Scientist: The target is the DUF4911 domain-containing protein, from bacteria.
Target sequence: MKTTTEYYRINRREISFLRFIFEAYDGLAVISTVDAKQGIISVTTAPGCRQETETILKGLKDEIMIEKVDFLSPEGYELNL
Starting antibody, heavy chain (H:) and light chain (L:), each numbered straight through: VH: EVKLHQSGAELVNPGASVKISCKAPGYNLTKDTIEWVKQRPGHGLEWIGEIYISLGLTNYNEKFKDKATFTADTSSNTAYMQLSSLTSDDSAVYYCAKYPFDYWGQGTTVTVSS VL: DIELTQSPSSMYASLGERVTITCKASQDILGFVNWFQQKPGKSPKTLIYHSDDLADGVPSRFSGSGSGQDYSLIISSLEFEDMGIYYCLQHYTSLWTFGGGTKLELK

Folding the sequences together gives this model.
């Protein structure tokens, strides 16, 4: 079992809220800011916990924009999703 | 439009506790986070912490974790902050705000008599 | 704890003048800075989210800029109603801190 990392675009105004929510679920996932200007974050989820992370995000989509994005470039920034 | 209404001014003795309310008539705060802020003359603004109402999740500024306690009552659509063991340093105006600070309450003045 | 240092602590400016208020963080905060205006006897009001994102209903003469440790609030042409105290807030970590404030008075 290994961690999983997925990337999302969210409103910059909401990054600190999302971090607060996930920090309250101790050991579940870590939020990191990938591109603060474009609102790109990464969510690194503990082994075997991907469904729990997805459930939390789905519940939040009713309140804030959260869009899953792909971040596949070797240079990273060229995709600037 | 969200309007946050706070409970009225408090004049209290040292060692007492007070409980400040924050509500939004006509707006459901259940999916919102309420921020609490202290403003004392000469000390500017200080962030006390926050509560995500529907789940009761809290995050406290370590400086205030033995002073402030956040609760919420979803049935009355109200967030609360209790301040305990009051001293003169606790005399201030206390604000609630809805994350991301787009709406602020009118403030509650707490005065601790000597 | 991330410390925010606002400069100047107070200032006088004339109508129509360009005003710049700065907020320096003790470390890189990646643009996680909000700006607030507080008029006497009133609650704070948000002007800017996340370094440069102007809040709805705030006049376009207000703008924000900066990166890393150094952030600024700019009023391009001062109006009478702009008098008050301005605060920055960092929300980069789980412990949020305000700057000390900048009092803006009309000359």
């Amino acid at each position: 079992m290994k961690t999983t990392t997925e990337y999302y675009r969210i409103n910059r105004r909401e990054i600190s809220f999302l971090r607060f929510i996930f920090e309250a679920y101790d050991g579940l996932a870590v939020i990191s800011t990938v591109d603060a200007k474009q609102g790109i974050i990464s969510v690194t989820t503990a082994p075997g916990c991907r469904q729990e992370t997805e459930t939390i995000l789905k519940g939040l989509k009713d309140e804030i924009m959260i869009e899953k994005v792909d971040f596949l470039s070797p240079e990273g920034y060229e995709l600037n999703l | 439009e969200v309007k946050l209404h706070q409970s009225g001014a408090e004049l209290v003795n040292p060692g007492a506790s007070v409980k400040i309310s924050c509500k939004a008539p006509g707006y459901n705060l259940t999916k919102d986070t309420i921020e609490w802020v202290k403003q004392r003359p000469g000390h500017g603004l200080e962030w006390i912490g926050e509560i995500y109402i529907s789940l009761g999740l809290t995050n406290y500024n370590e400086k205030f974790k033995d002073k402030a306690t956040f609760t919420a009552d979803t049935s009355s659509n109200t967030a609360y902050m209790q301040l305990s063991s009051l001293t003169s340093d606790d005399s201030a105006v206390y604000y609630c705000a809805k994350y991301p600070f787009d709406y602020w309450g009118q403030g509650t003045t707490v005065t601790v008599s000597s | 704890d991330i410390e925010l240092t606002q400069s100047p602590s107070s200032m006088y400016a004339s109508l129509g003048e360009r005003v710049t208020i700065t907020c320096k963080a003790s470390q890189d905060i990646l643009g996680f800075v909000n700006w607030f205006q507080q008029k006497p006897g009133k609650s704070p009001k948000t002007l800017i989210y996340h370094s440069d994102d102007l809040a709805d209903g705030v006049p376009s003469r207000f703008s924000g800029s900066g990166s890393g440790q150094d952030y600024s609030l700019i009023i391009s042409s001062l109006e009478f109603e702009d008098m008050g105290i301005y605060y920055c807030l960092q929300h980069y970590t789980s412990l949020w801190t305000f700057g000390g404030g900048t009092k803006l008075e009309l000359k």
Every verdict on binding here is a prediction that rests on a computed model of the interface, and nothing has been measured. The first mutant carries H:Y52S and H:S54T, both in the second heavy-chain loop, CDR-H2. Beneficial, detrimental or neutral?

Colleague: Beneficial, by prediction. H:Y52 packs on the target's F17, F20 and I21, while H:S52 keeps only F20. Position 54 has no steady contact before or after. The gains are in CDR-H1: H:L29 now packs on E63, and H:T30 packs on L60 and makes a backbone hydrogen bond to E63. Perhaps the smaller serine leaves that loop room to settle. Both swaps carry forward into the new parent.

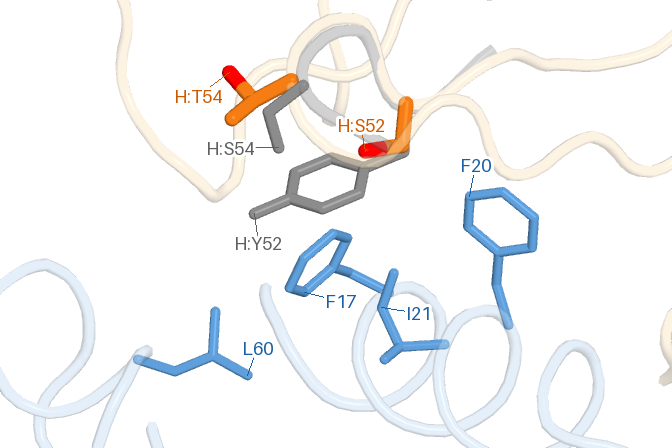
H:Y52S and H:S54T near target residues F17, F20, I21 and L60, with the old side chains gray, the new ones orange and the target's blue. Dashes in these pictures mark polar contacts in a single prediction; the text follows the consensus of the predictions, so the two can differ.

Scientist: Next, two swaps in CDR-H1: H:K31P and H:T33V. Is this a gain-of-binding mutant?

Colleague: No, it is predicted to lose binding. In the parent, H:K31 forms a salt bridge with the target's E14, packs on F17, E63 and I64, and makes a backbone hydrogen bond to E63. H:P31 keeps only F17. H:V33 still packs on F20 and adds F17. Proline has no charge to offer E14, which probably hurts. The parent stays.

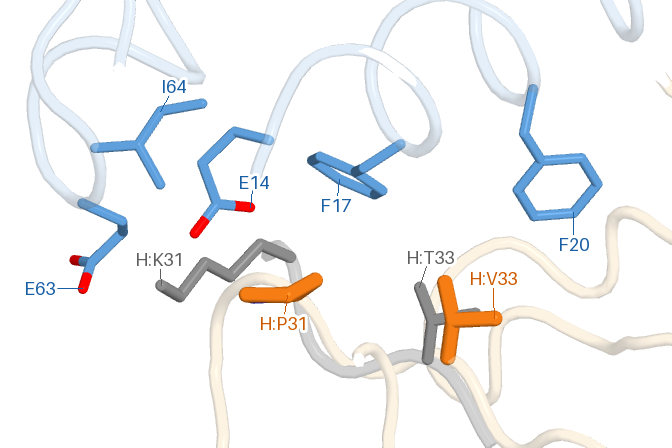
H:K31P and H:T33V, with target residues E14, F17, F20, E63 and I64.

Scientist: The next mutant pairs H:K31P with its neighbor, H:D32N. Does that make the binder less effective?

Colleague: Yes, far less effective in the prediction. Here H:P31 has no steady contact at all, so everything H:K31 did is gone. H:D32 has no steady contact in the parent, and H:N32 only brushes the target's F17 and E63. H:L29 and H:T30 also let go of E63. Losing the lysine's charge is again a likely factor, though the pair can't be separated. The parent is unchanged.

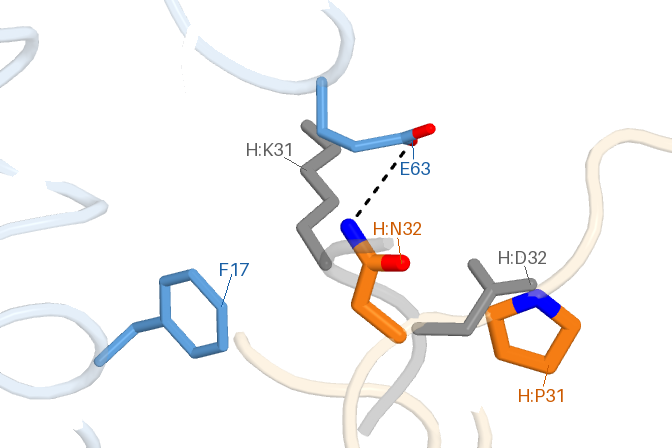
H:K31P and H:D32N, the old binder laid onto the new pose, with target residues F17 and E63.

Scientist: Now H:L29S with H:K31P, still in CDR-H1. Which label fits: beneficial, detrimental or neutral?

Colleague: Strongly detrimental, as predicted. The parent's H:L29 packs on the target's E63, beside the lysine's contacts with E14, F17, E63 and I64. The model doesn't settle on a trustworthy placement for this mutant, so there are no new contacts to explain the drop. The parent holds.

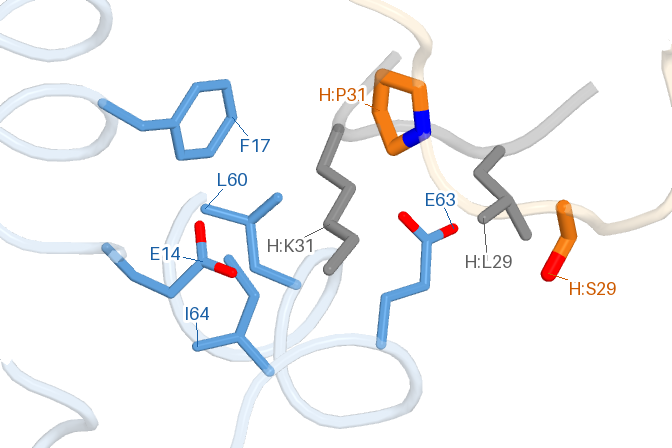
H:L29S and H:K31P, the mutant laid onto the earlier design's pose, with target residues E14, F17, L60, E63 and I64.

Scientist: And H:K31P with H:D102E, the latter in CDR-H3? Does it gain binding?

Colleague: No, it is predicted to lose a great deal. H:P31 still packs on the target's F17, E63 and I64, but the salt bridge with E14 and the backbone hydrogen bond to E63 are gone. Position 102 has no steady contact either way, and both its side chains are acidic. That makes the missing lysine charge the likelier problem, without proving it. The parent stays.

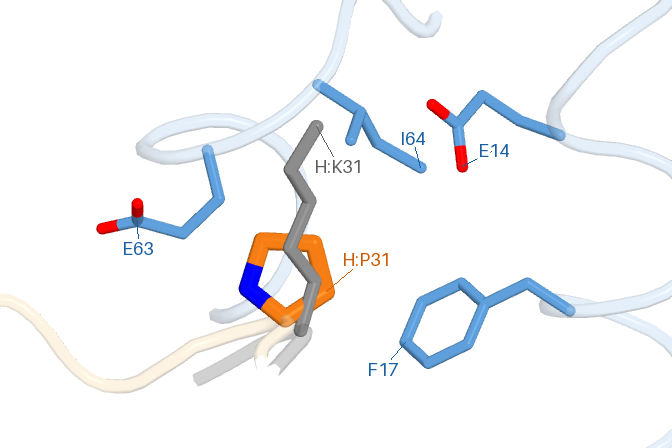
H:K31P, with target residues E14, F17, E63 and I64.

Scientist: Three swaps next: H:L29F in CDR-H1, with H:S52L and H:L57I in CDR-H2. Is the binder less effective?

Colleague: Yes, far less, by prediction. In the parent, H:L29 packs on the target's E63, H:S52 on F20, and H:L57 on F20, A24 and Y25. The mutant has no reliable modelled pose. All three new side chains are hydrophobic, so polarity is no explanation; bulk at position 52 may be one. The parent doesn't change.

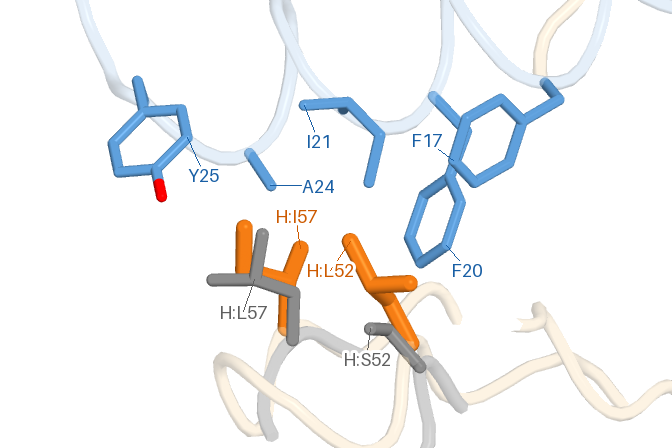
H:S52L and H:L57I, the mutant laid onto the earlier design's pose, with target residues F17, F20, I21, A24 and Y25.

Scientist: What label goes to H:L29G, H:K31R and H:L57R together?

Colleague: Strongly detrimental, in the prediction. H:R31 keeps the positive charge that H:K31 offers the target's E14, so charge loss can't be the reason here. H:L57R is a better suspect, since it puts a charge where leucine packs on F20, A24 and Y25. The pose is too uncertain to confirm that. The parent stands.

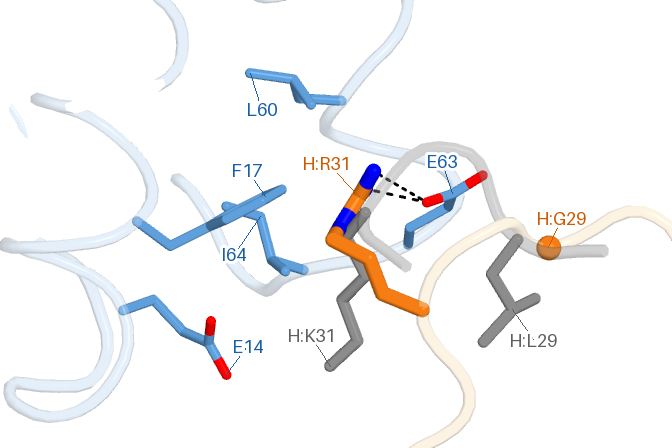
H:L29G and H:K31R, with target residues E14, F17, L60, E63 and I64.

Scientist: Then H:L57F, joined by L:S94G and L:W96Q in the third light-chain loop, CDR-L3. Gain of binding?

Colleague: No, a large predicted loss. H:L57 is the main contact among the three, on the target's F20, A24 and Y25. L:S94 only grazes R19 and E23, and L:W96 only grazes S16 and R19. With no dependable pose for the mutant, the contacts don't say which swap costs most. The parent remains.

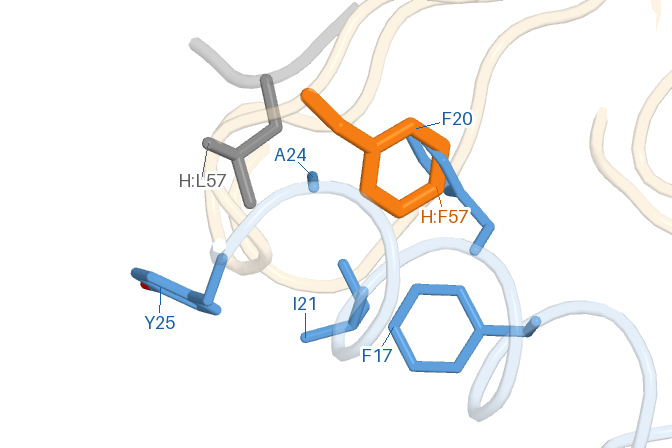
H:L57F, the mutant laid onto the earlier design's pose, with target residues F17, F20, I21, A24 and Y25.

Scientist: H:S52Y and H:T54S restore the starting residues in CDR-H2, and L:T93S comes with them. Less effective?

Colleague: Yes, far less effective, as predicted. H:S52 packs on the target's F20, and tyrosine is much bulkier, which may be part of it. L:T93 makes a backbone hydrogen bond to R19, something serine could also do in principle. The mutant's pose is unclear, so the cause stays open. No change of parent.

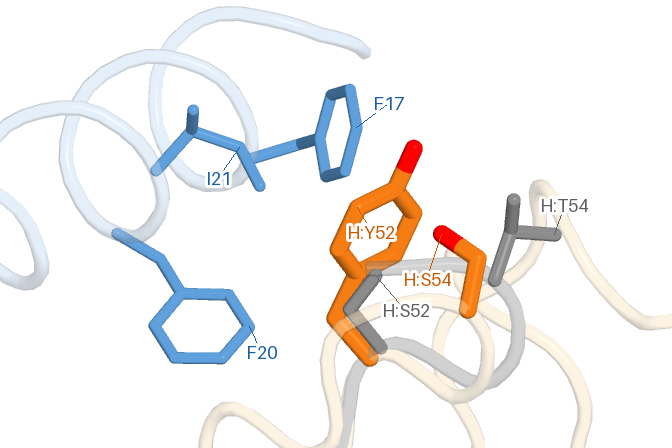
H:S52Y and H:T54S, with target residues F17, F20 and I21.

Scientist: Now H:L29Y, H:E50K and H:S52N. Beneficial, detrimental or neutral?

Colleague: Neutral, by prediction. H:Y29 still packs on the target's E63, and H:K50 still packs on F20 despite the reversed charge. H:N52 merely skims F17 and F20. Elsewhere, H:T33 loses F20 and H:Y99 loses its hydrogen bond to the backbone of F17. Keeping the contacts at 29 and 50 may offset those losses. The parent is kept.

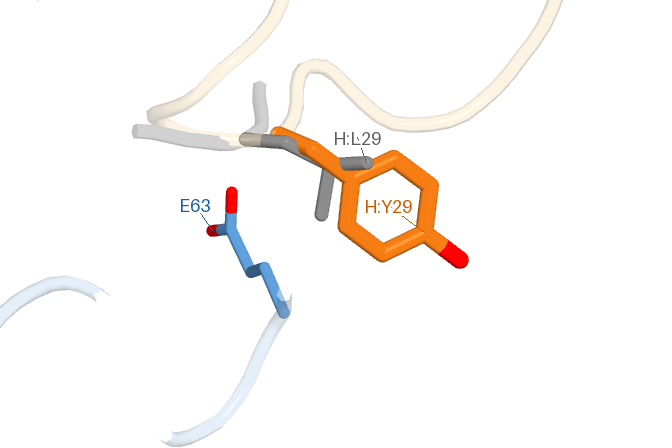
H:L29Y, with target residue E63.

Scientist: H:S52I with L:S94Y: a gain-of-binding mutant?

Colleague: No, it is predicted to lose binding heavily. The parent's H:S52 packs on the target's F20, and L:S94 lightly touches R19 and E23. Both swaps add bulk, which may not fit, but the model gives no firm pose to check. The parent stays.

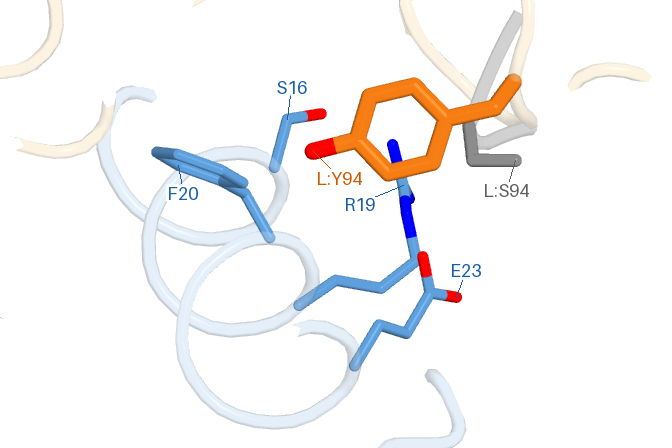
L:S94Y, the mutant laid onto the earlier design's pose, with target residues S16, R19, F20 and E23.

Scientist: And H:S52G with L:D52G, the second in CDR-L2? Does this weaken the binder?

Colleague: Yes, by a wide margin in the prediction. L:D52 forms a salt bridge with the target's R12, and glycine has no side chain to replace it. That is a plausible reason, though H:S52G also removes a side chain that packs on F20, and the mutant's pose is unreliable. The parent is untouched.

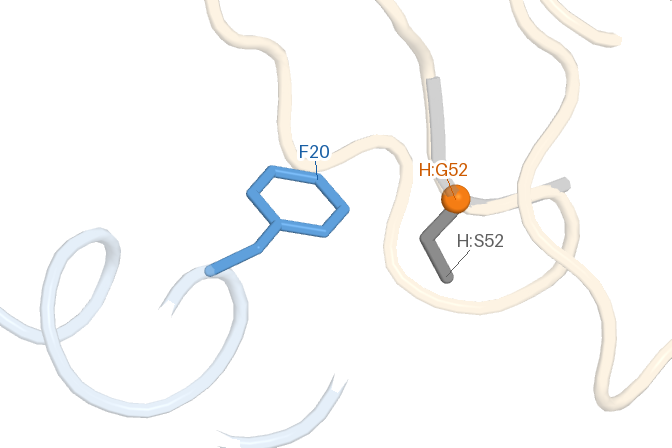
H:S52G, the mutant laid onto the earlier design's pose, with target residue F20.

Scientist: Next, H:P100L in CDR-H3 and L:Y92A in CDR-L3. Which label?

Colleague: Beneficial, as predicted. H:P100 only grazes the target's R13, while H:L100 packs on it. L:A92 keeps the hydrogen bond to R19, as it can, because the backbone makes it. L:H50 now packs on R13, and L:S94 hydrogen-bonds to E23. In exchange, H:K31 loses F17 and its backbone bond to E63. Leucine's larger greasy surface may help, but the swaps aren't separated. Both join the parent.

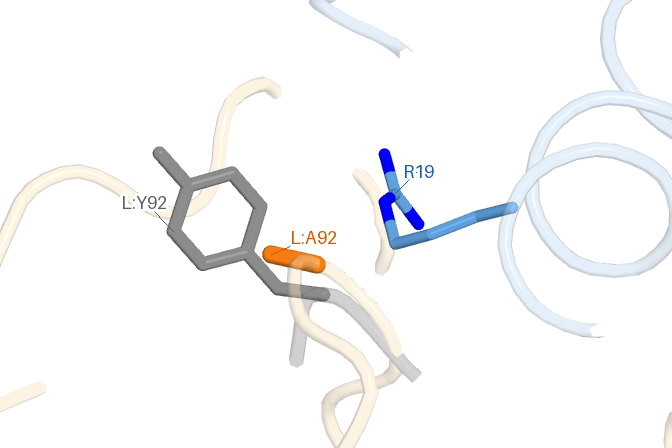
L:Y92A, with target residue R19.

Scientist: On that parent, H:L29S, H:K31P and L:S94N. Does it gain binding?

Colleague: Yes, it is predicted to gain. In this parent H:K31 packs only on the target's E63, so proline gives up less than before, and it packs on E14 and F17. H:L29 has no steady contact to lose. L:N94 keeps the hydrogen bond to E23 and also packs on R19 and E23, perhaps because it is longer than serine. No single swap can take the credit. All three carry forward.

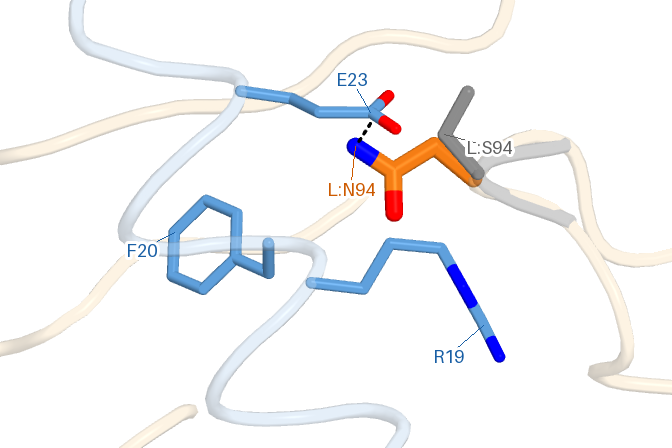
L:S94N, with target residues R19, F20 and E23.

Scientist: H:L57F again, now with H:Y99G in CDR-H3. Is the binder less effective?

Colleague: Yes, far less, by prediction. H:F57 keeps the target's F20, A24 and Y25. H:Y99, though, packs on R13, S16 and F17, and its side chain hydrogen-bonds to the backbone of R13 and F17; H:G99 has no steady contact. With no side chain there, the loss probably starts at 99. The parent stays.

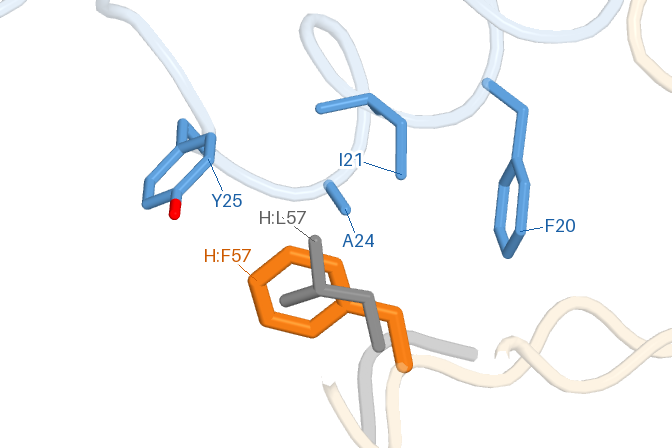
H:L57F, with target residues F20, I21, A24 and Y25.

Scientist: H:L55R in CDR-H2, H:D102Y in CDR-H3 and L:F32R in CDR-L1. What label?

Colleague: Strongly detrimental, in the prediction. L:F32 packs on the target's I15, T33 and A36, where arginine brings a charge. H:D102 now has a salt bridge with R13, which tyrosine can't form. H:L55 only grazes I21. Either of the first two losses could matter, but the mutant's pose is too doubtful to tell. The parent is unchanged.

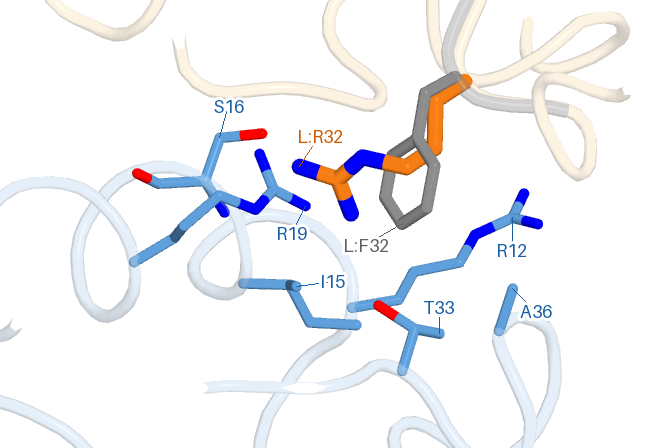
L:F32R, the mutant laid onto the earlier design's pose, with target residues R12, I15, S16, R19, T33 and A36.

Scientist: So which design ends up best?

Colleague: The parent made by H:L29S, H:K31P and L:S94N, which also carries H:Y52S, H:S54T, H:P100L and L:Y92A. It is predicted to be far better than the start, though whether it really binds is unknown.
Final design: VH: EVKLHQSGAELVNPGASVKISCKAPGYNSTPDTIEWVKQRPGHGLEWIGEISITLGLTNYNEKFKDKATFTADTSSNTAYMQLSSLTSDDSAVYYCAKYLFDYWGQGTTVTVSS VL: DIELTQSPSSMYASLGERVTITCKASQDILGFVNWFQQKPGKSPKTLIYHSDDLADGVPSRFSGSGSGQDYSLIISSLEFEDMGIYYCLQHATNLWTFGGGTKLELK

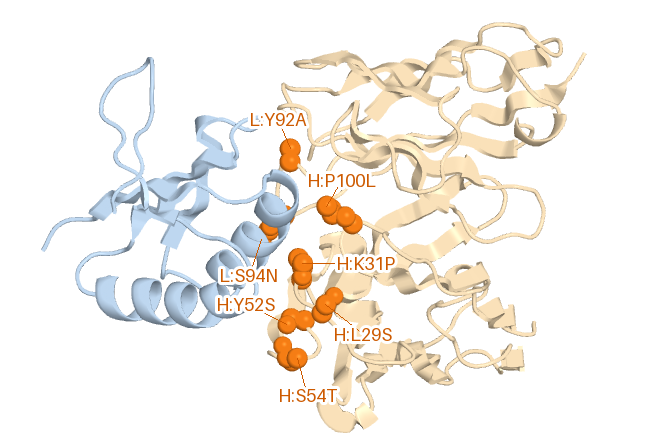
The whole final complex, target pale blue and binder pale orange, with the side chains that differ from the start as orange spheres.

Scientist: What does this target want from a binder?

Colleague: The predictions favor a heavy chain gathered around the target's F17 and F20. H:Y99 should stay a tyrosine, for its packing and its hydrogen bonds to the target's backbone. H:52 favors a small serine: asparagine comes out level in company, while tyrosine, leucine, isoleucine and glycine all sit in much weaker mutants. Leucine is the safe choice at H:57, since isoleucine, arginine and phenylalanine appear only in losing combinations, none tested alone.

The target's arginines favor acids opposite them: L:D52 for R12 and H:D102 for R13. H:L100 adds packing on R13. On the light chain, L:F32 suits the patch of I15, T33 and A36, and a charge there looks risky. L:N94 offers a polar side chain to R19 and E23, while L:H91 and L:A92 reach R19 through their backbones.

H:31 depends on context. Proline accompanies a loss four times while lysine is well engaged with E14 and E63, then belongs to a winning trio once most of those contacts have gone. So avoid giving up a working charge pair, and recheck a failed swap when its surroundings change.